A helical minibinder against UDP-glucose 4-epimerase

A surface that mixes hydrocarbon with charge poses a double problem: a binder must cover its nonpolar side chains without stranding the polar groups beside them. The site on UDP-glucose 4-epimerase from Paraburkholderia was of this kind, with methionine, leucine and valine lying among charged and hydroxyl-bearing residues on a helix and an N-terminal strand.

The target sequence was: MTLKGTVDSDTWIVEAVTSPAPQGGFSCHIAIRQRAPEQAVCHAFDHHRTFVTETAAMLDGLREGMLWIDLMNRHAFHVQR

The starting binder, of 84 residues, was: NKYKGFSLEKFLKVVEKGYKENSDEEFFKIIEKYLKKYGLLRIVLFINAFKFVVEYQKEKGKSKEEIAEELINGFKDLIEAFLQ

The two are predicted to dock like this:
């Protein structure tokens, strides 16, 4: 049994899926997808921390994914100039 | 103070009382309106994630009091991370 959550925007979907960590506690896997028809995964990573609860893992995973999108948007703006 | 008039302590009391006294549907309407009033629009994006938390905790057989505590801790941690 795992906890999954999403944050949707008009261009991206951030998904976090929790799992038990080998050393105890909970971690999550974050996937960022385009909102386009196929919803292809554009970036995915594991959270660098573990958490006491599944809720904490999922929510912080979603926050990290949103921060990654913020950084990508900033890099894309600077690079594409 | 970016969010004039917003108090995390008062908001968390609203989360606790709101969840304990209302249906899930009405609770999330209350929270969405409160967050929008104070311009916490990035936190509004997490409302669906909190709906998953509620459903998940109910599947685990958690009481309404236990779920309220989970919501309080989740909103607190999330908002502190975004505001600081």
């Amino acid at each position: 049994m795992t906890l999954k959550g999403t944050v949707d925007s008009d261009t991206w979907i951030v998904e976090a899926v929790t799992s038990p960590a080998p050393q105890g506690g909970f971690s999550c896997h974050i996937a960022i997808r385009q909102r386009a028809p196929e919803q292809a995964v554009c970036h995915a990573f594991d959270h660098h921390r573990t958490f006491v609860t599944e809720t904490a893992a999922m929510l912080d995973g979603l926050r990290e994914g949103m921060l990654w999108i913020d950084l990508m948007n900033r890099h894309a703006f600077h690079v594409q100039r | 103070n970016k969010y004039k008039g917003f108090s995390l302590e008062k908001f968390l009391k609203v989360v606790e009382k709101g969840y304990k006294e209302n249906s899930d549907e009405e609770f999330f309407k209350i929270i969405e309106k409160y967050l929008k009033k104070y311009g916490l629009l990035r936190i509004v994006l997490f409302i669906n994630a909190f709906k998953f938390v509620v459903e998940y905790q109910k599947e685990k057989g958690k009481s309404k009091e236990e779920i309220a505590e989970e919501l309080i801790n989740g909103f607190k941690d999330l908002i502190e991370a975004f505001l600081q």

All structures and outcomes described here were computed, and none was measured. Each variant was made from the best design so far, called the parent, and compared with it. The starting binder met the target through its third and fourth helices.

1. The binder was altered by changing Arg42 to Gly and Ala49 to Leu, and its predicted grip was thereby greatly loosened. Both sat on the third helix, where Arg42 had formed a salt bridge with target Asp70 and Ala49 had rested against target Met58. No reliable complex emerged. The missing charge or crowding by leucine could have been responsible.

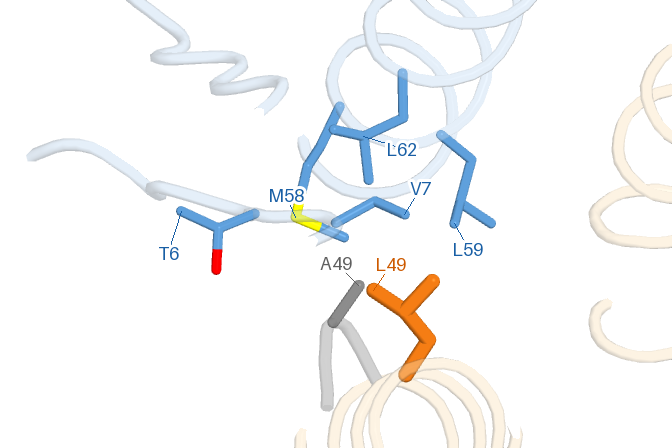
Binder Ala49 to Leu near target Val7, Met58 and Leu62, with the old side chain gray, the new one orange and target residues blue. Dashes in these pictures mark polar contacts in a single prediction; a bond that most other predictions lack is treated as absent in the text.

2. For the variant with Ala49 to Thr and Phe82 to Ile, predicted binding deteriorated sharply. Phe82, on the fourth helix, had covered target Arg63 and Met66. The variant could not be placed with confidence, possibly because both new side chains branch close to the backbone, a shape that helices accommodate poorly.

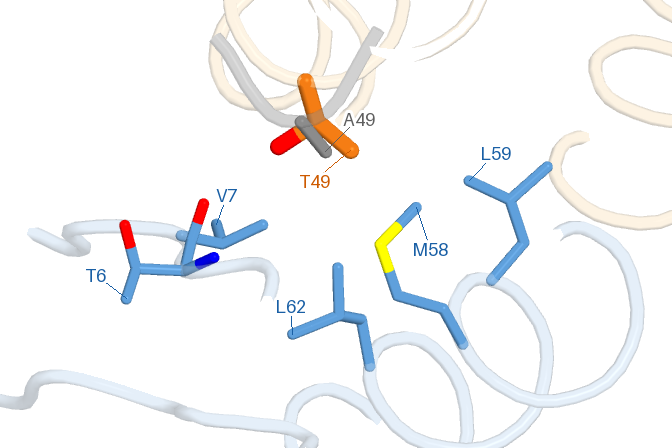
Binder Ala49 to Thr near target Val7, Met58 and Leu62.

3. The binder carrying Glu70 to Lys and Phe82 to Tyr was predicted to underperform the parent by a wide margin. From the fourth helix, Glu70 had hydrogen-bonded to target Thr55. Lysine reversed its charge and could not accept such a bond, while tyrosine added a hydroxyl to the ring that had met target Arg63 and Met66. The new arrangement remained uncertain.

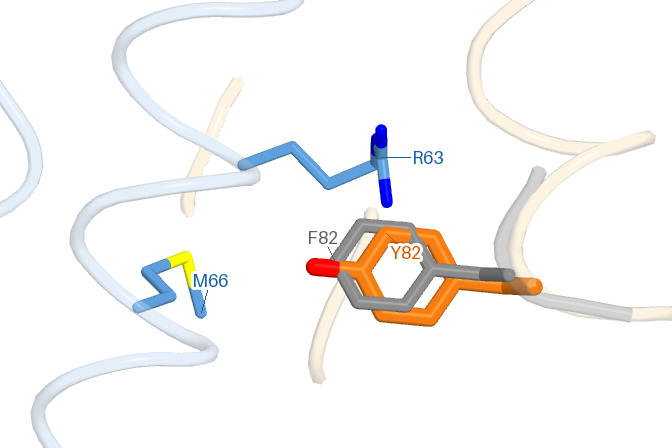
Binder Phe82 to Tyr, overlaid on the parent's pose, with target Arg63 and Met66.

4. What Leu45 to Lys and Glu70 to Leu produced was much weaker predicted binding, with no dependable pose. Leu45, on the third helix, had lain against target Val7. The changes put a charge at that nonpolar contact and a hydrocarbon at the hydrogen bond to target Thr55, and either mismatch may have mattered.

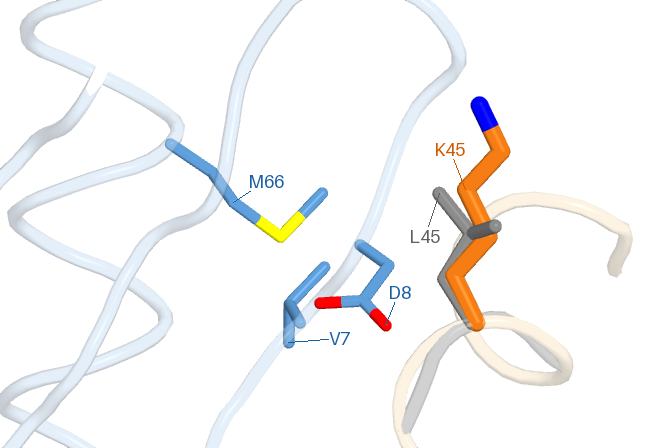
Binder Leu45 to Lys, overlaid on the parent's pose, with target Val7, Asp8 and Met66.

5. With Leu41 to Tyr and Phe46 to Tyr, the binder was predicted to bind more strongly than the parent. Of these third-helix positions, 41 made no lasting target contact before or after. Tyr46 kept the ring against target Val7, Leu62 and Arg63 but left Met66, and binder Leu45 and Phe82 also lost packing. The contacts did not explain the gain. This variant became the parent.

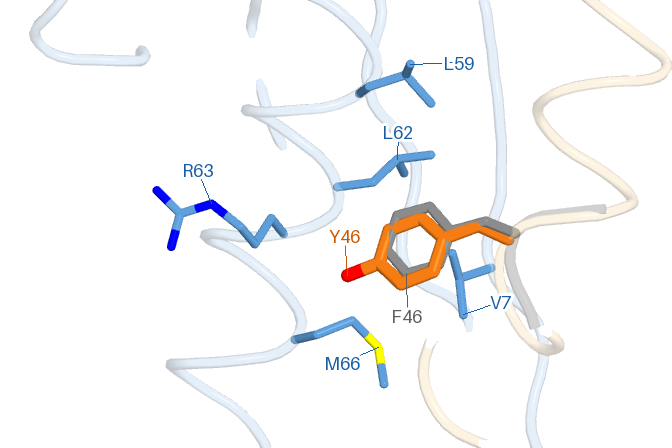
Binder Phe46 to Tyr among target Val7, Leu59, Leu62, Arg63 and Met66.

6. Changing Phe52 to Leu and Glu70 to Gly greatly loosened the modelled grip and left the binder's placement unresolved. The ring of Phe52, on the third helix, had lain over Gly5 of the target strand. Leucine lacked that flat face, while glycine removed the hydrogen-bond partner of target Thr55 and may have destabilized the fourth helix.

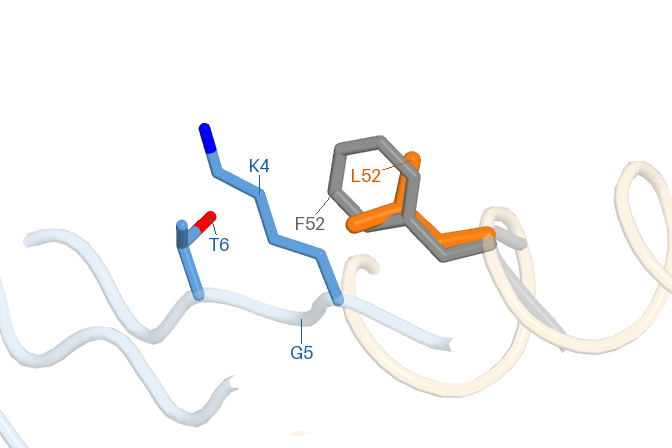
Binder Phe52 to Leu, overlaid on the parent's pose, with target Lys4, Gly5 and Thr6.

7. For the variant with Arg42 to Met and Tyr56 to Phe, predicted binding deteriorated. Met42 gave up the salt bridge to target Asp70 and only grazed target Met66. Farther along the third helix, Phe56 preserved the packing against target Met1, Thr2, Leu3 and Glu54, but lost tyrosine's hydrogen bonds to Glu54 and the Met1 backbone. The loss of polar interactions at either position was thus a likely cause.

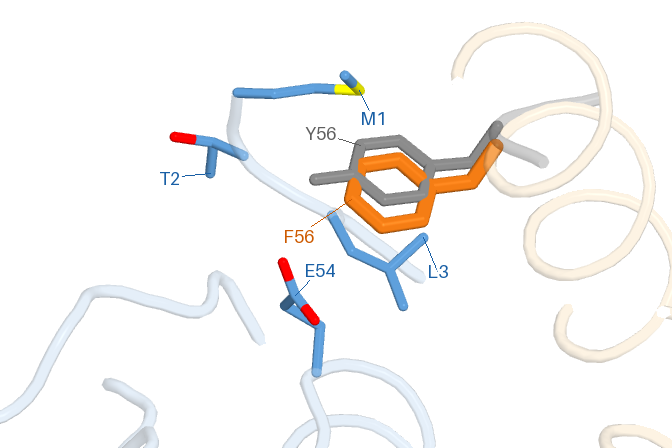
Binder Tyr56 to Phe beside target Met1, Thr2, Leu3 and Glu54.

8. The binder carrying Tyr46 to Glu and Phe52 to Arg fell far short of the parent in predicted binding. Charged groups replaced the rings that had covered target Val7, Leu62 and Arg63 in one case and target Gly5 in the other. No convincing complex was found, perhaps because burying those charges would strip them of water.

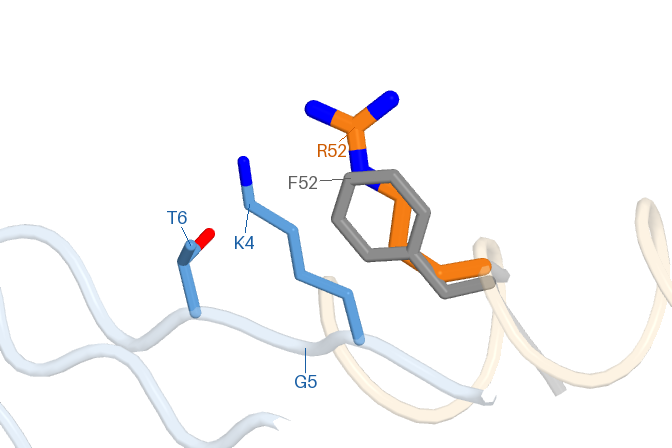
Binder Phe52 to Arg, overlaid on the parent's pose, with target Lys4, Gly5 and Thr6.

9. Leu45 to Val and Phe50 to Trp together produced much weaker computed binding. In this parent Leu45 only brushed target Val7, Asp8 and Met66, whereas Phe50, on the same helix, pressed against target Leu59. Tryptophan may have been too bulky, or valine less suited to the helix, but there was no trustworthy pose to show which.

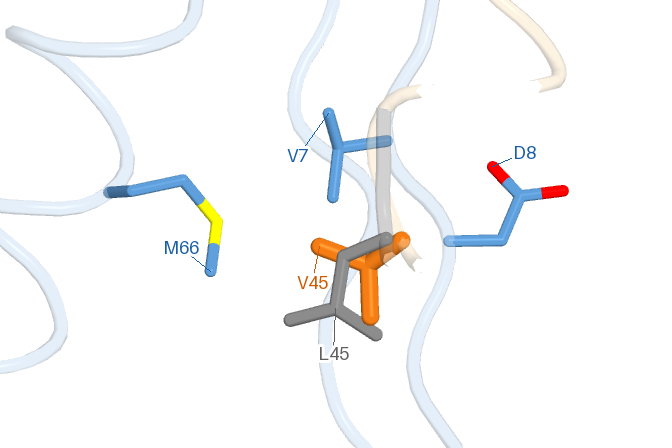
Binder Leu45 to Val, overlaid on the parent's pose, with target Val7, Asp8 and Met66.

10. With Val53 to Met and Gln57 to His, the binder was expected to bind far more weakly than the parent. From successive turns of the third helix, Val53 had sat against target Thr55 and Gln57 had just reached it. A longer chain or a rigid ring may have crowded that threonine, although the new contacts could not be established.

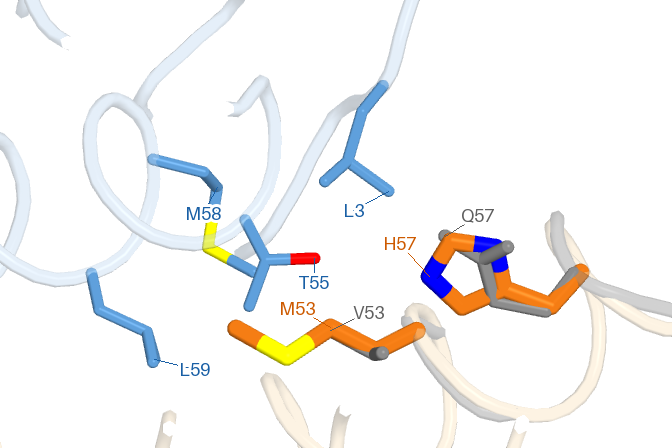
Binder Val53 to Met and Gln57 to His, overlaid on the parent's pose, with target Leu3, Thr55, Met58 and Leu59.

11. The binder was altered by changing Leu45 to Glu and Glu59 to Asp, and its predicted hold slackened severely, leaving no well-defined complex. A carboxylate at position 45 would plausibly have been repelled by target Asp8 and ill suited to target Val7. Glu59, late in the third helix, had made only glancing contact with target Met1 before it was shortened.

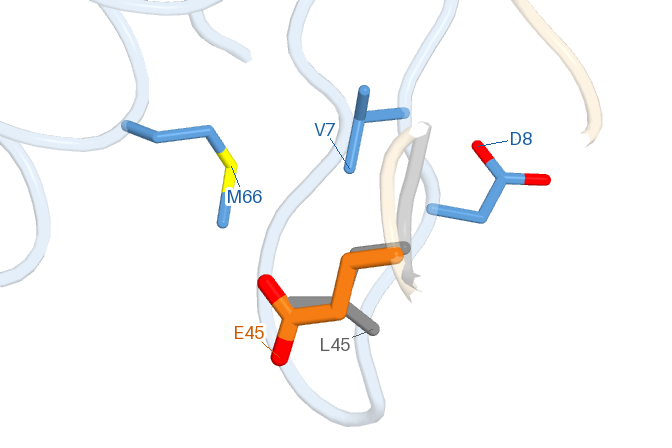
Binder Leu45 to Glu near target Val7, Asp8 and Met66.

12. For the variant with Leu45 to Arg and Glu70 to Leu, computed binding declined steeply. Arginine might in principle have paired with target Asp8, but no secure pose supported this. Because leucine again removed the group that had hydrogen-bonded to target Thr55, the decline could not be assigned to the new charge alone.

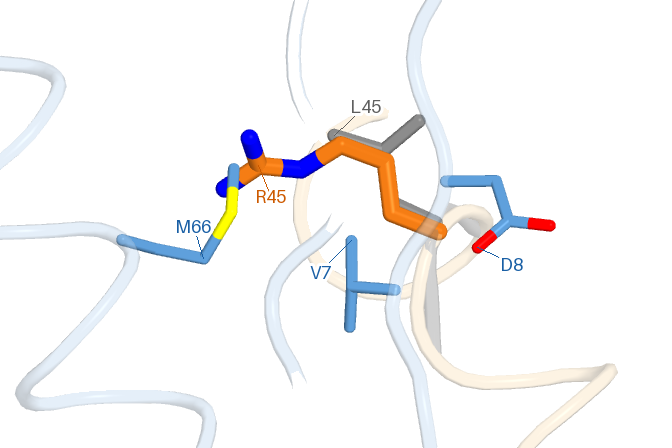
Binder Leu45 to Arg, overlaid on the parent's pose, with target Val7, Asp8 and Met66.

13. The binder carrying Ala49 to Val and Phe52 to Tyr greatly underperformed the parent in predicted binding. It also adopted a different pose. Position 49 moved from target Met58 to target Trp68, Leu71 and Met72, and position 52 from target Gly5 to target Val41, Trp68 and Met72. The shift suggested that the original interface lacked room for one or both enlargements.

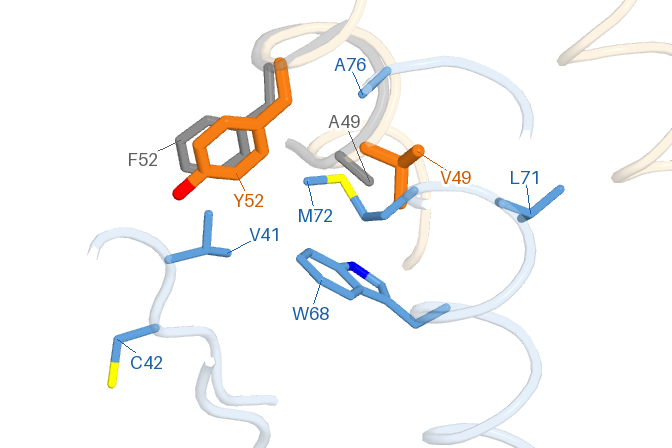
Binder Phe52 to Tyr and Ala49 to Val, with the parent overlaid on the variant's pose, near target Val41, Trp68, Leu71 and Met72.

14. What Val53 to Ile and Tyr56 to Met produced was far weaker predicted binding. Ile53 kept target Thr55 and also reached target Met58 and Leu59. Met56, however, retained only target Leu3, losing tyrosine's hydrogen bonds and its packing against target Met1, Thr2 and Glu54. Isoleucine's wider reach apparently did not make up for that loss.

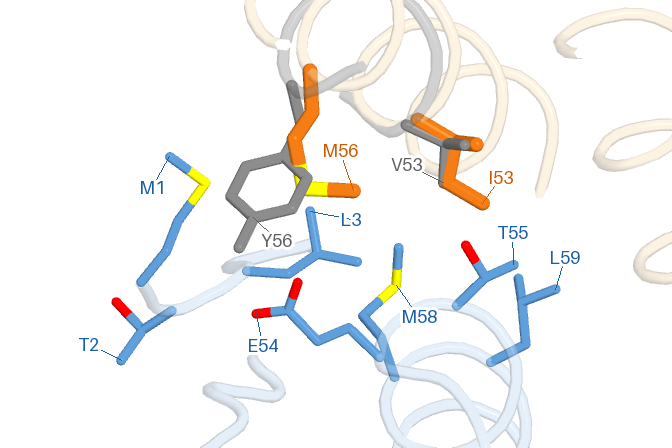
Binder Tyr56 to Met and Val53 to Ile with target Met1, Leu3, Glu54, Thr55, Met58 and Leu59.

15. With Ile43 to Leu and Phe52 to Ser, the binder was predicted to bind more strongly than the parent. Position 43, on the third helix, had no persistent target contact in either form. Ser52 merely skimmed target Leu3, Lys4 and Gly5, while binder Leu45 regained its packing against target Val7. Serine may have let the helix settle against the strand, or leucine may have steadied the fold. This variant became the parent.

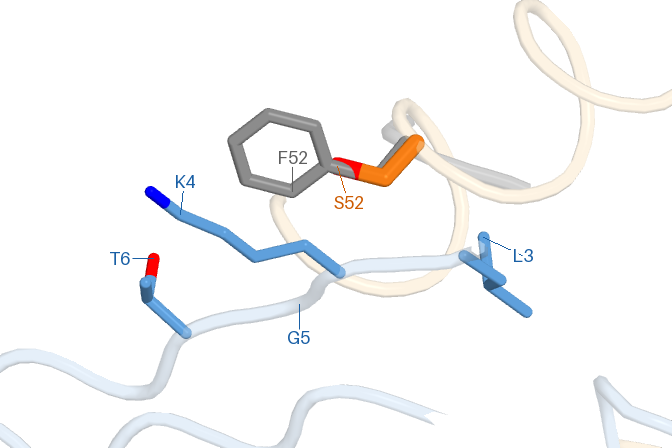
Binder Phe52 to Ser beside target Leu3, Lys4, Gly5 and Thr6.

16. Changing Glu70 to Tyr and Ala81 to Trp greatly loosened the predicted grip. Tyr70 lost the hydrogen bond to target Thr55 and scarcely met that residue. Trp81, also on the fourth helix, lay against target Arg63 as alanine had, gaining no new partner for its bulk. Binder Tyr56 also lost its bond to the backbone of target Met1, suggesting a wider disturbance.

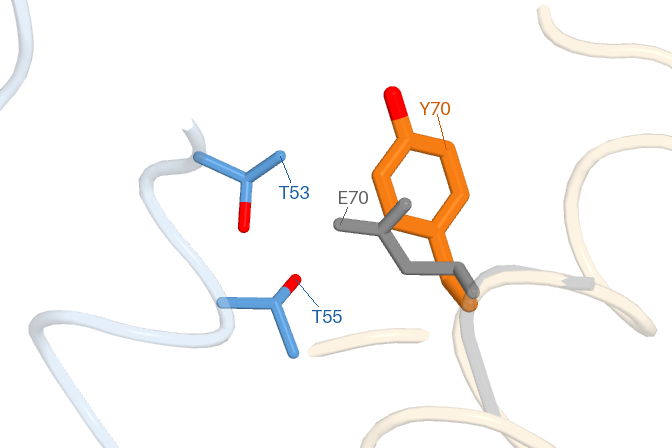
Binder Glu70 to Tyr near target Thr53 and Thr55.

17. For the variant with Ser52 to Thr and Glu70 to Leu, modelled binding deteriorated sharply. Thr52 stayed in faint contact with target Leu3 and Lys4, and Leu70 only brushed target Thr55, which hydrogen-bonded to binder Gln57 instead. That substitute seemed insufficient, and the binder also lost the Tyr56 bond to the target Met1 backbone and the Ala81 contact with target Arg63.

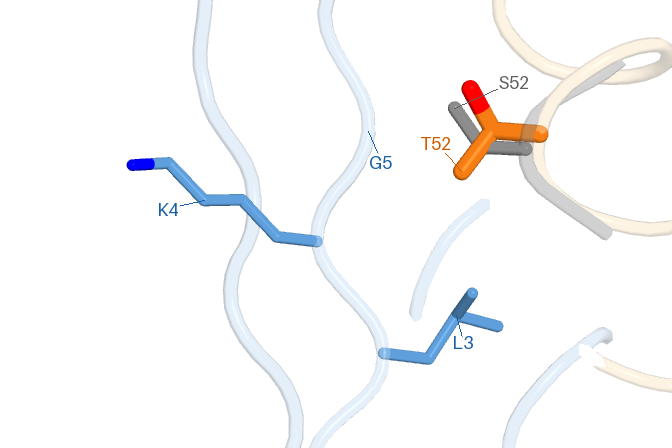
Binder Ser52 to Thr beside target Leu3, Lys4 and Gly5.

18. The binder carrying Arg42 to His and Tyr46 to Gln trailed the parent badly in predicted binding. His42, shorter and usually neutral, lost the salt bridge to target Asp70 and only grazed target Met66. Gln46 met target Val7 and Met66 but left target Leu62 and Arg63. A new hydrogen bond from binder Asn48 to target Thr6 apparently did not compensate.

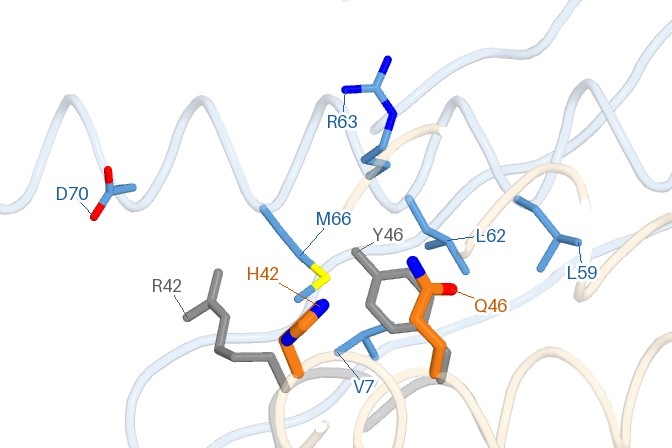
Binder Tyr46 to Gln and Arg42 to His with target Val7, Leu62, Arg63, Met66 and Asp70.

The best design was variant 15, which carried Leu41 to Tyr, Ile43 to Leu, Phe46 to Tyr and Phe52 to Ser. It was predicted to bind far better than the starting binder, through a confidently modelled interface.

Its sequence was: NKYKGFSLEKFLKVVEKGYKENSDEEFFKIIEKYLKKYGLYRLVLYINAFKSVVEYQKEKGKSKEEIAEELINGFKDLIEAFLQ

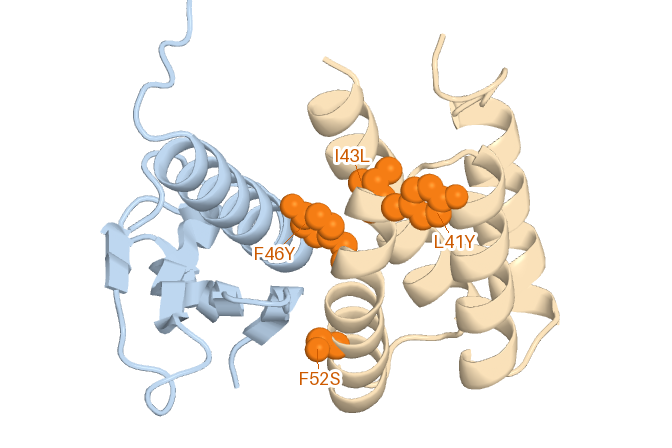
The whole final complex, with the target pale blue, the binder pale orange and side chains that differ from the start as orange spheres.

The predictions favored a binder with a nonpolar center flanked by polar anchors. In the center, binder Leu45, Ala49, Phe50 and Val53 met target Val7, Met58, Leu59 and Thr55, respectively, while an aromatic ring at position 46 spanned target Val7, Leu62 and Arg63. Binder Leu78 and Ala81 also rested against that arginine. The anchors were a long cation at position 42 for target Asp70, a glutamate at 70 for target Thr55, and a tyrosine at 56 that both packed and hydrogen-bonded with target Met1 and Glu54. Beside it, binder Glu59 and Lys60 lay against that methionine, and Lys60 formed a salt bridge with target Glu54.

The predictions disfavored variants that removed an anchor, placed charge at positions 45 or 46, or enlarged positions 49, 50 or 53. Position 52 did not require a ring, although serine was the only replacement there found in an improved variant. Because changes always came in pairs, these preferences remained inferences about individual positions.